The nanobody covered a mostly helical surface of a GNAT family acetyltransferase from Eubacteriales, together with a neighbouring strand and residues near both ends of the chain. All structures and effects described here were computed, and none was confirmed by experiment.

Target sequence: MIERTDIFNINFYKKERFHGSYKGMHYRIEKYEPEEGDTVLRVTVWPGPYNFDTTPDEQKNCASYPFTEDGLTQVCDHLNEFYAAHFCN

Starting nanobody: QVQLVESGGGLVQAGGSLRLSCAASRSDLRINAMGWYRQAPGKQRELVADIFRSGYTNYADSVKGRFTIARDNAKNTAYLQMNSLKPEDTAVYYCNAAIITRRFERLWGQGTQVTVSS

A model of the two together, with the target as the first chain:
């Protein structure tokens, strides 16, 4: 399963984004600044084998969480729940 | 052992509505995702909708805008409100639960027939 420490702390995401994978599930975590509202963490999940830019948008599933350490804990839970529900067989 | 208890299926005319329910037999168990898959005769089982403990939802494109999934975490129960039903929604609907402990586990209900007549 994906551990909270595998995805770095909030200071990393102030300047960087992270792409990882877990047993066929690809994901990207990044800062997102919507036109209206607060800055959030956006997590995107998609099946392999292609990277984010090559993968069709209809295969991507997005969620947003607060731009905080608690938000990253929620991102980690989301990734494991998504894996359990859609990829684990 | 945990069982999924399903209810709410049946026969309805096109354009009608049905509400499916799925309750886990233990309310003290942390269930990470609950939802429904469906299987029509001669077709593969497909995701209809699911909902994570956080409230995050996923819907099949064919049901978006017509179906709504919700859950009551205190009762470990999920509900699928199915509106604007079409004959192509006819299938057996299977409740599913995903549980994360030290490993990933899945539970399946026995299935509920939904039949939509034209």

Numbering ran sequentially along each chain, without an antibody scheme. Every substitution was made in the binder, and each trial was built on and compared with the current lead, initially the starting nanobody.

Trial 1 changed phenylalanine 52 to arginine in CDR2 and isoleucine 100 to leucine in CDR3, which was expected to reduce affinity sharply. Phe52 had rested against target His78, Glu81 and Phe82, and Ile100 against target Met1, Asn80, Glu81 and Ala84. The variant could not be placed reliably. Burying a charge beside aromatic rings may have been costly, although neither substitution was tested alone.

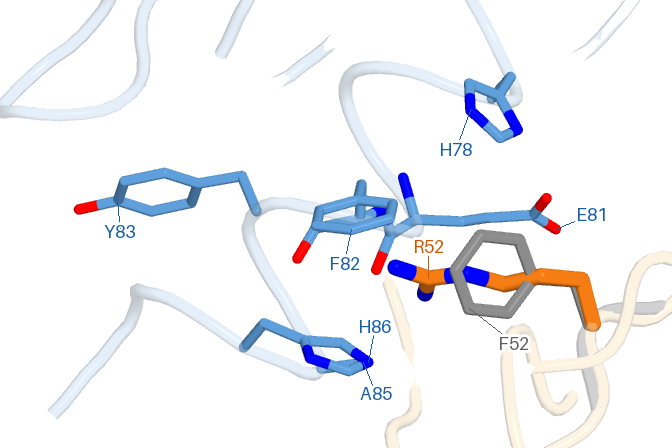
Phenylalanine 52 to arginine, overlaid on the earlier pose near His78, Glu81 and Phe82, with the old side chain gray, the new one orange and target residues blue. The close-ups each come from a single predicted structure, whose polar contacts are dashed; the text goes by what most predictions agree on, which may be fewer bonds.

Trial 2 changed asparagine 32 to leucine in CDR1 and phenylalanine 52 to leucine. The design was more likely to bind, by the model, and became the current lead. Leu32 kept the contact with target Glu81 and added Ala84, plausibly a good match for a nonpolar side chain. Leu52 retained target Glu81 and Phe82 but left His78. Elsewhere, binder Ser54 gained hydrogen bonding to Glu81 and binder Ala33 met target Ala85, while binder Tyr37 lost its bond to the Ala85 backbone and Ile100 withdrew from Asn80 and Glu81.

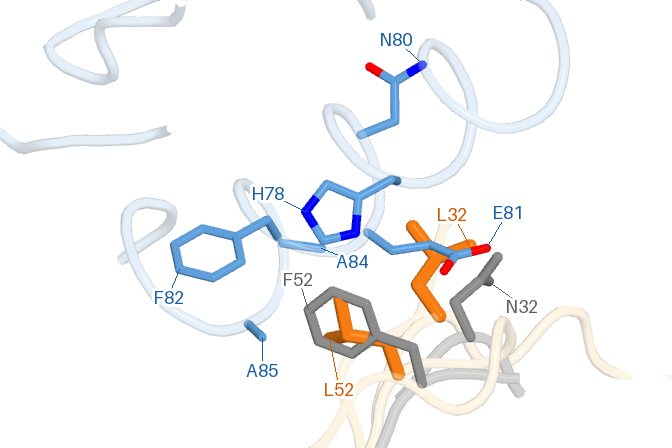
Asparagine 32 to leucine and phenylalanine 52 to leucine, near target Glu81, Phe82 and Ala84.

In trial 3, leucine 32 to phenylalanine, aspartate 50 to asparagine in CDR2 and phenylalanine 104 to valine in CDR3 left the binder far less likely to bind, by the model. No dependable complex emerged. Asp50 had hydrogen-bonded to target His86, and Phe104 had lain against target Met1, Tyr22, Tyr83, Ala84 and Cys88. Crowding at 32, the lost charge or valine's shorter reach could each have contributed.

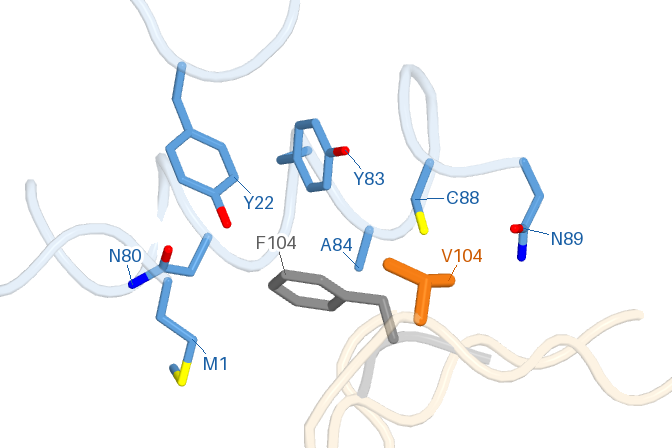
Phenylalanine 104 to valine, overlaid on the earlier pose near target Met1, Tyr83 and Ala84.

Trial 4 combined leucine 32 to glutamine with aspartate 50 to alanine, and a large reduction in affinity was expected. The binding arrangement became uncertain. Glutamine brought a polar group where leucine had met target Glu81 and Ala84, and alanine could not supply the hydrogen bond to target His86.

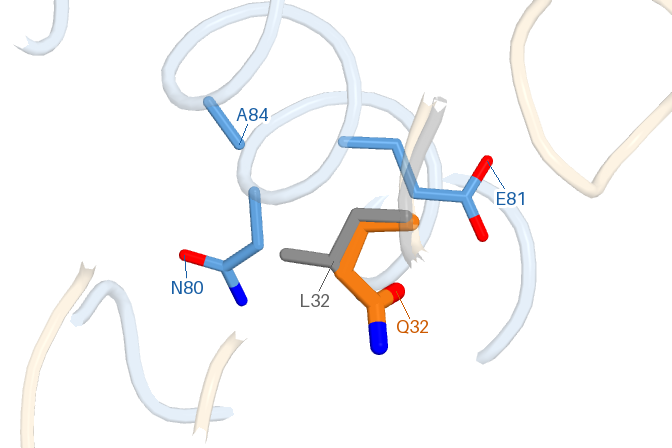
Leucine 32 to glutamine, near target Asn80, Glu81 and Ala84.

Trial 5 changed serine 54 to tyrosine and tyrosine 56 to methionine in CDR2, along with phenylalanine 104 to methionine. Expected affinity fell steeply, and the model found no convincing pose. Ser54 had bonded to target Glu81, while Tyr56 had bonded to the target Cys62 backbone and packed against Cys62, Ala63, His78 and Phe82. Flexible methionines may have been poor replacements for flat rings, and tyrosine may have been too bulky at 54.

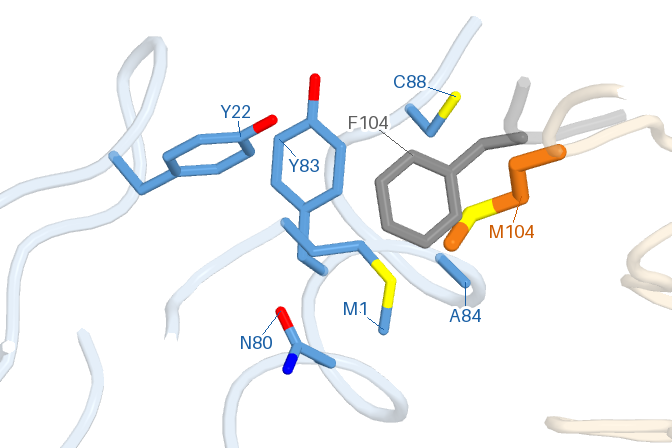
Phenylalanine 104 to methionine, overlaid on the earlier pose near target Met1, Tyr83 and Cys88.

With phenylalanine 104 to asparagine and glutamate 105 to tryptophan in CDR3, trial 6 was much less likely to bind, by the model. Its position on the target was unresolved. Glu105 had made no consistent contact, so a small polar residue on the largely nonpolar patch around target Tyr83 was the likelier cause, though tryptophan could also have distorted the loop.

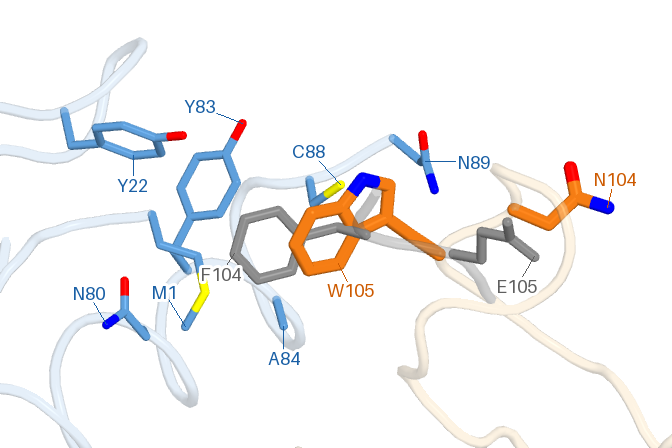
Phenylalanine 104 to asparagine and glutamate 105 to tryptophan, overlaid on the earlier pose near target Met1 and Tyr83.

Trial 7, arginine 53 to lysine in CDR2, left expected affinity essentially unchanged, and the current lead stayed. Both long, positively charged side chains lay against target Glu81, apparently interchangeably.

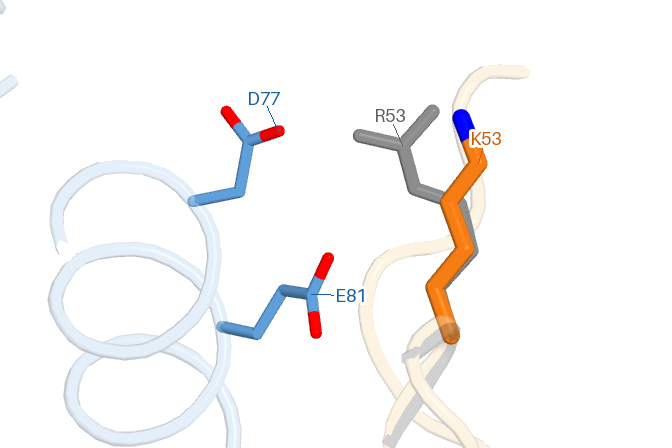
Arginine 53 to lysine, near target Asp77 and Glu81.

Trial 8 paired arginine 53 to serine with arginine 103 to glycine in CDR3 and was expected to reduce affinity. Ser53 formed a hydrogen bond to target Glu81, but binder Ser54 lost one to the same residue. Position 103 had no persistent target contact in either form. Glycine may have loosened the loop, or removing positive charge near an acidic surface may have mattered.

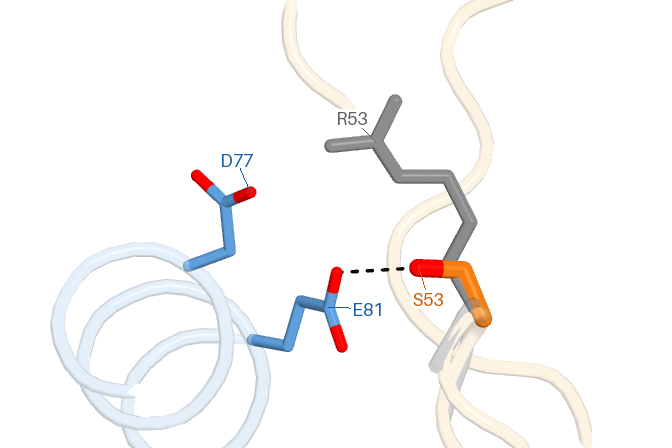
Arginine 53 to serine, near target Asp77 and Glu81.

In trial 9, aspartate 50 to tyrosine and tyrosine 56 to tryptophan were expected to reduce affinity greatly. No reliable pose was obtained. Tyrosine replaced the compact acidic partner of target His86, and tryptophan enlarged the ring lying against target His78 and Phe82, so either could have crowded the interface.

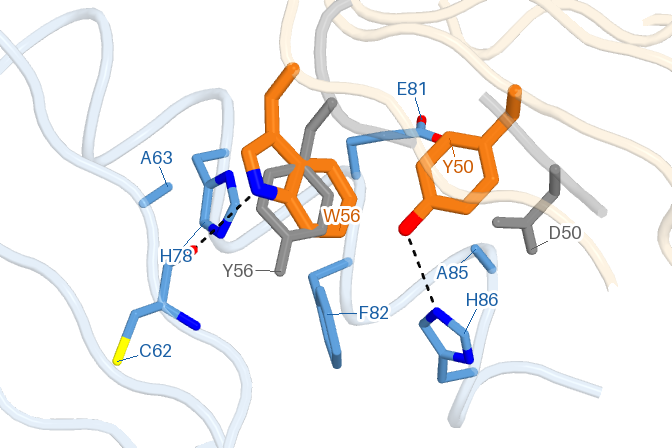
Aspartate 50 to tyrosine and tyrosine 56 to tryptophan, near target His78, Phe82 and His86.

Trial 10 changed asparagine 58 to valine in CDR2, which was expected to enhance affinity and was carried forward. Asn58 had both hydrogen-bonded to and packed against target His86, whereas Val58 kept only the packing. This isolated substitution suggested that nonpolar contact with the histidine ring was worth more here than the bond.

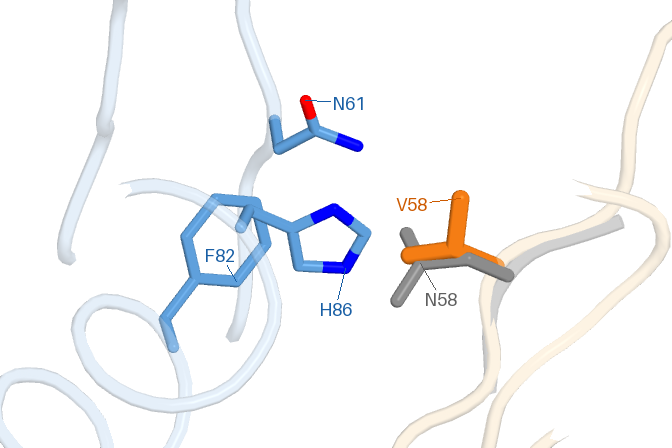
Asparagine 58 to valine, near target Asn61, Phe82 and His86.

Phenylalanine 104 to tyrosine, in trial 11, was about as likely to bind as the current lead, by the model, and was not adopted. The ring still covered target Tyr83, Ala84 and Cys88 but no longer touched Met1. The site seemed to tolerate a hydroxyl when the aromatic ring was preserved.

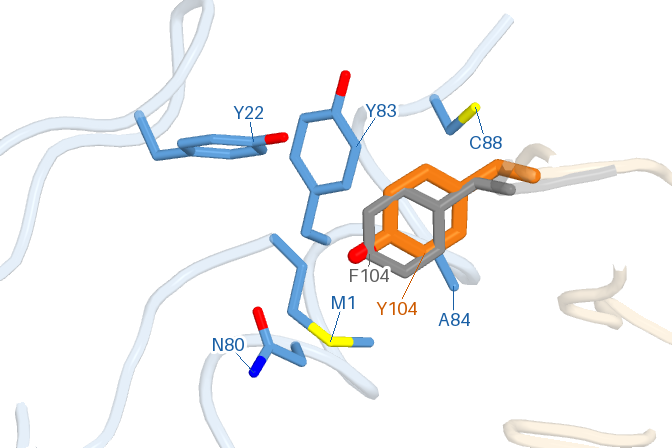
Phenylalanine 104 to tyrosine, near target Met1, Tyr83, Ala84 and Cys88.

Trial 12 introduced valine 58 to histidine and alanine 98 to valine in CDR3, making the design less likely to bind, by the model. His58 still met target His86 and Val98 still met target Ala84, so the contacts did not explain the decline.

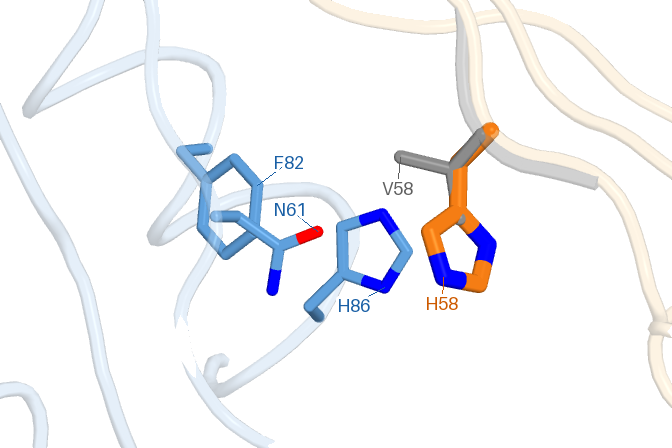
Valine 58 to histidine, near target Asn61, Phe82 and His86.

Trial 13 tested tyrosine 56 to asparagine alone, and reduced affinity was expected. Asn56 reached only target His78, giving up the backbone bond to Cys62 and the packing against Cys62, Ala63 and Phe82. The tyrosine ring had apparently bridged the target's strand and helix, a span too wide for asparagine.

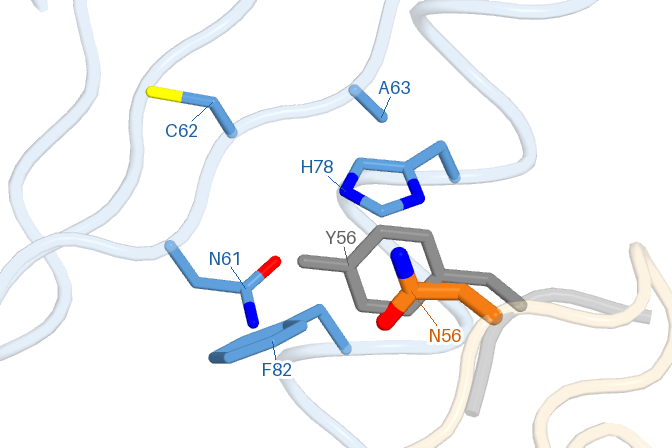
Tyrosine 56 to asparagine, near target Cys62, Ala63, His78 and Phe82.

Trial 14 combined arginine 53 to serine, serine 54 to threonine and alanine 98 to isoleucine. The set was expected to enhance affinity and became the current lead. Where Arg53 had only grazed target Glu81, Ser53 bonded to it through side chain and backbone. Thr54 traded the backbone bond with Glu81 for a hydrogen bond to target Tyr65 and packing against Tyr65, Gln74 and His78. Ile98 extended from target Ala84 onto Ala85.

Binder Leu52 also regained target His78, while binder Leu32 lost Ala84, Ala33 lost Ala85 and Tyr56 lost its bond to Cys62. Since Ser53 had also appeared in the decline of trial 8, its value probably depended on the accompanying substitutions.

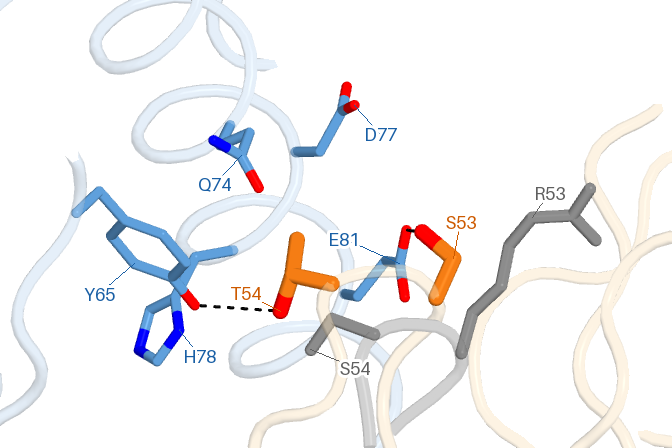
Arginine 53 to serine and serine 54 to threonine, near target Tyr65, Gln74, His78 and Glu81.

In trial 15, leucine 32 to asparagine and serine 53 to arginine restored the starting residues and were expected to reduce affinity substantially. Asn32 still touched target Glu81, but Arg53 kept only the backbone bond to it, and binder Thr54 lost target Gln74. These modest contact changes did not fully account for so large an effect.

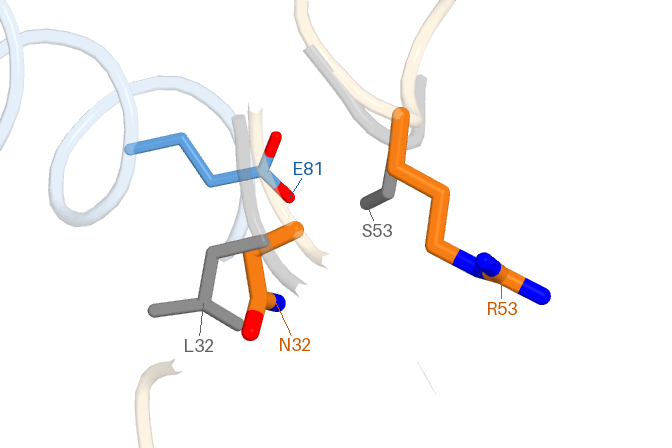
Leucine 32 to asparagine and serine 53 to arginine, near target Glu81.

Trial 16, aspartate 50 to tyrosine with leucine 52 to alanine, was far less likely to bind, by the model, and yielded no trustworthy complex. The acidic partner of target His86 was again removed, and alanine was probably too short to fill the space against target His78, Glu81 and Phe82.

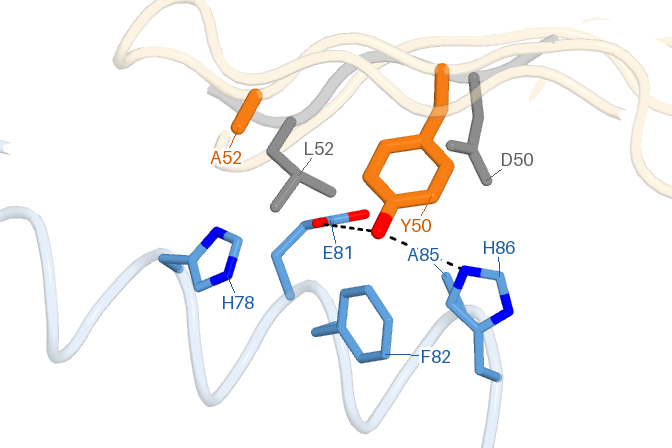
Aspartate 50 to tyrosine and leucine 52 to alanine, near target His78, Glu81, Phe82 and His86.

Trial 17 changed valine 58 to tyrosine and isoleucine 100 to tyrosine, which was expected to enhance affinity and gave a new current lead. The tyrosines kept their predecessors' target partners, His86 and Met1 respectively, perhaps offering them broader surfaces. Binder Arg30 in CDR1 also gained a salt bridge to target Glu81. These contributions could not be separated.

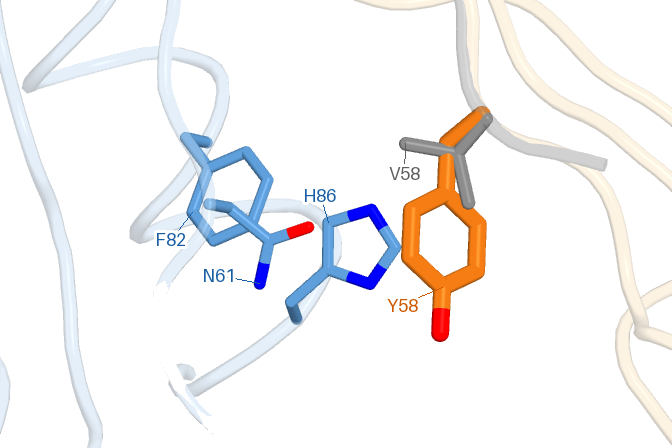
Valine 58 to tyrosine, near target Asn61, Phe82 and His86.

This design was the best overall, with a confidently modelled interface and a far greater predicted likelihood of binding than the starting nanobody. It carried Leu32, Leu52, Ser53, Thr54, Tyr58, Ile98 and Tyr100.

Final nanobody: QVQLVESGGGLVQAGGSLRLSCAASRSDLRILAMGWYRQAPGKQRELVADILSTGYTYYADSVKGRFTIARDNAKNTAYLQMNSLKPEDTAVYYCNAIIYTRRFERLWGQGTQVTVSS

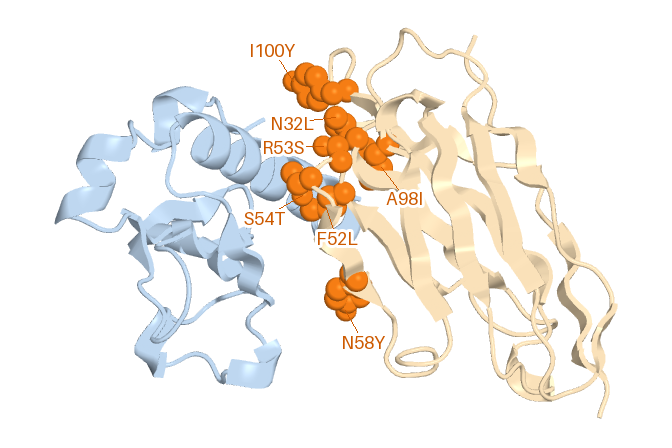
The final complex, with the target pale blue, the binder pale orange and side chains differing from the start shown as orange spheres.

The predictions favored a binder that surrounded target Glu81 with leucines at 32 and 52, a hydrogen-bonding serine at 53 and Arg30, which also formed a salt bridge with target Asp77. Binder Thr54 reached target Tyr65, and Tyr56 spanned target Ala63, His78 and Phe82. Target His86 was best served by Asp50 together with valine or tyrosine at 58. In CDR3, the preferred arrangement placed Ile98 over target Ala84 and Ala85, Tyr100 against Met1 and an aromatic ring at 104 against Tyr83, with Arg106 bonding to the backbone of Ala84 and Ala85.

The clearest single substitution to avoid was asparagine at 56. The predictions also disfavored every design that replaced Asp50, removed the ring at 104, put arginine or alanine at 52, or exchanged Leu32 for a polar or aromatic residue, although these changes were only tested in combinations.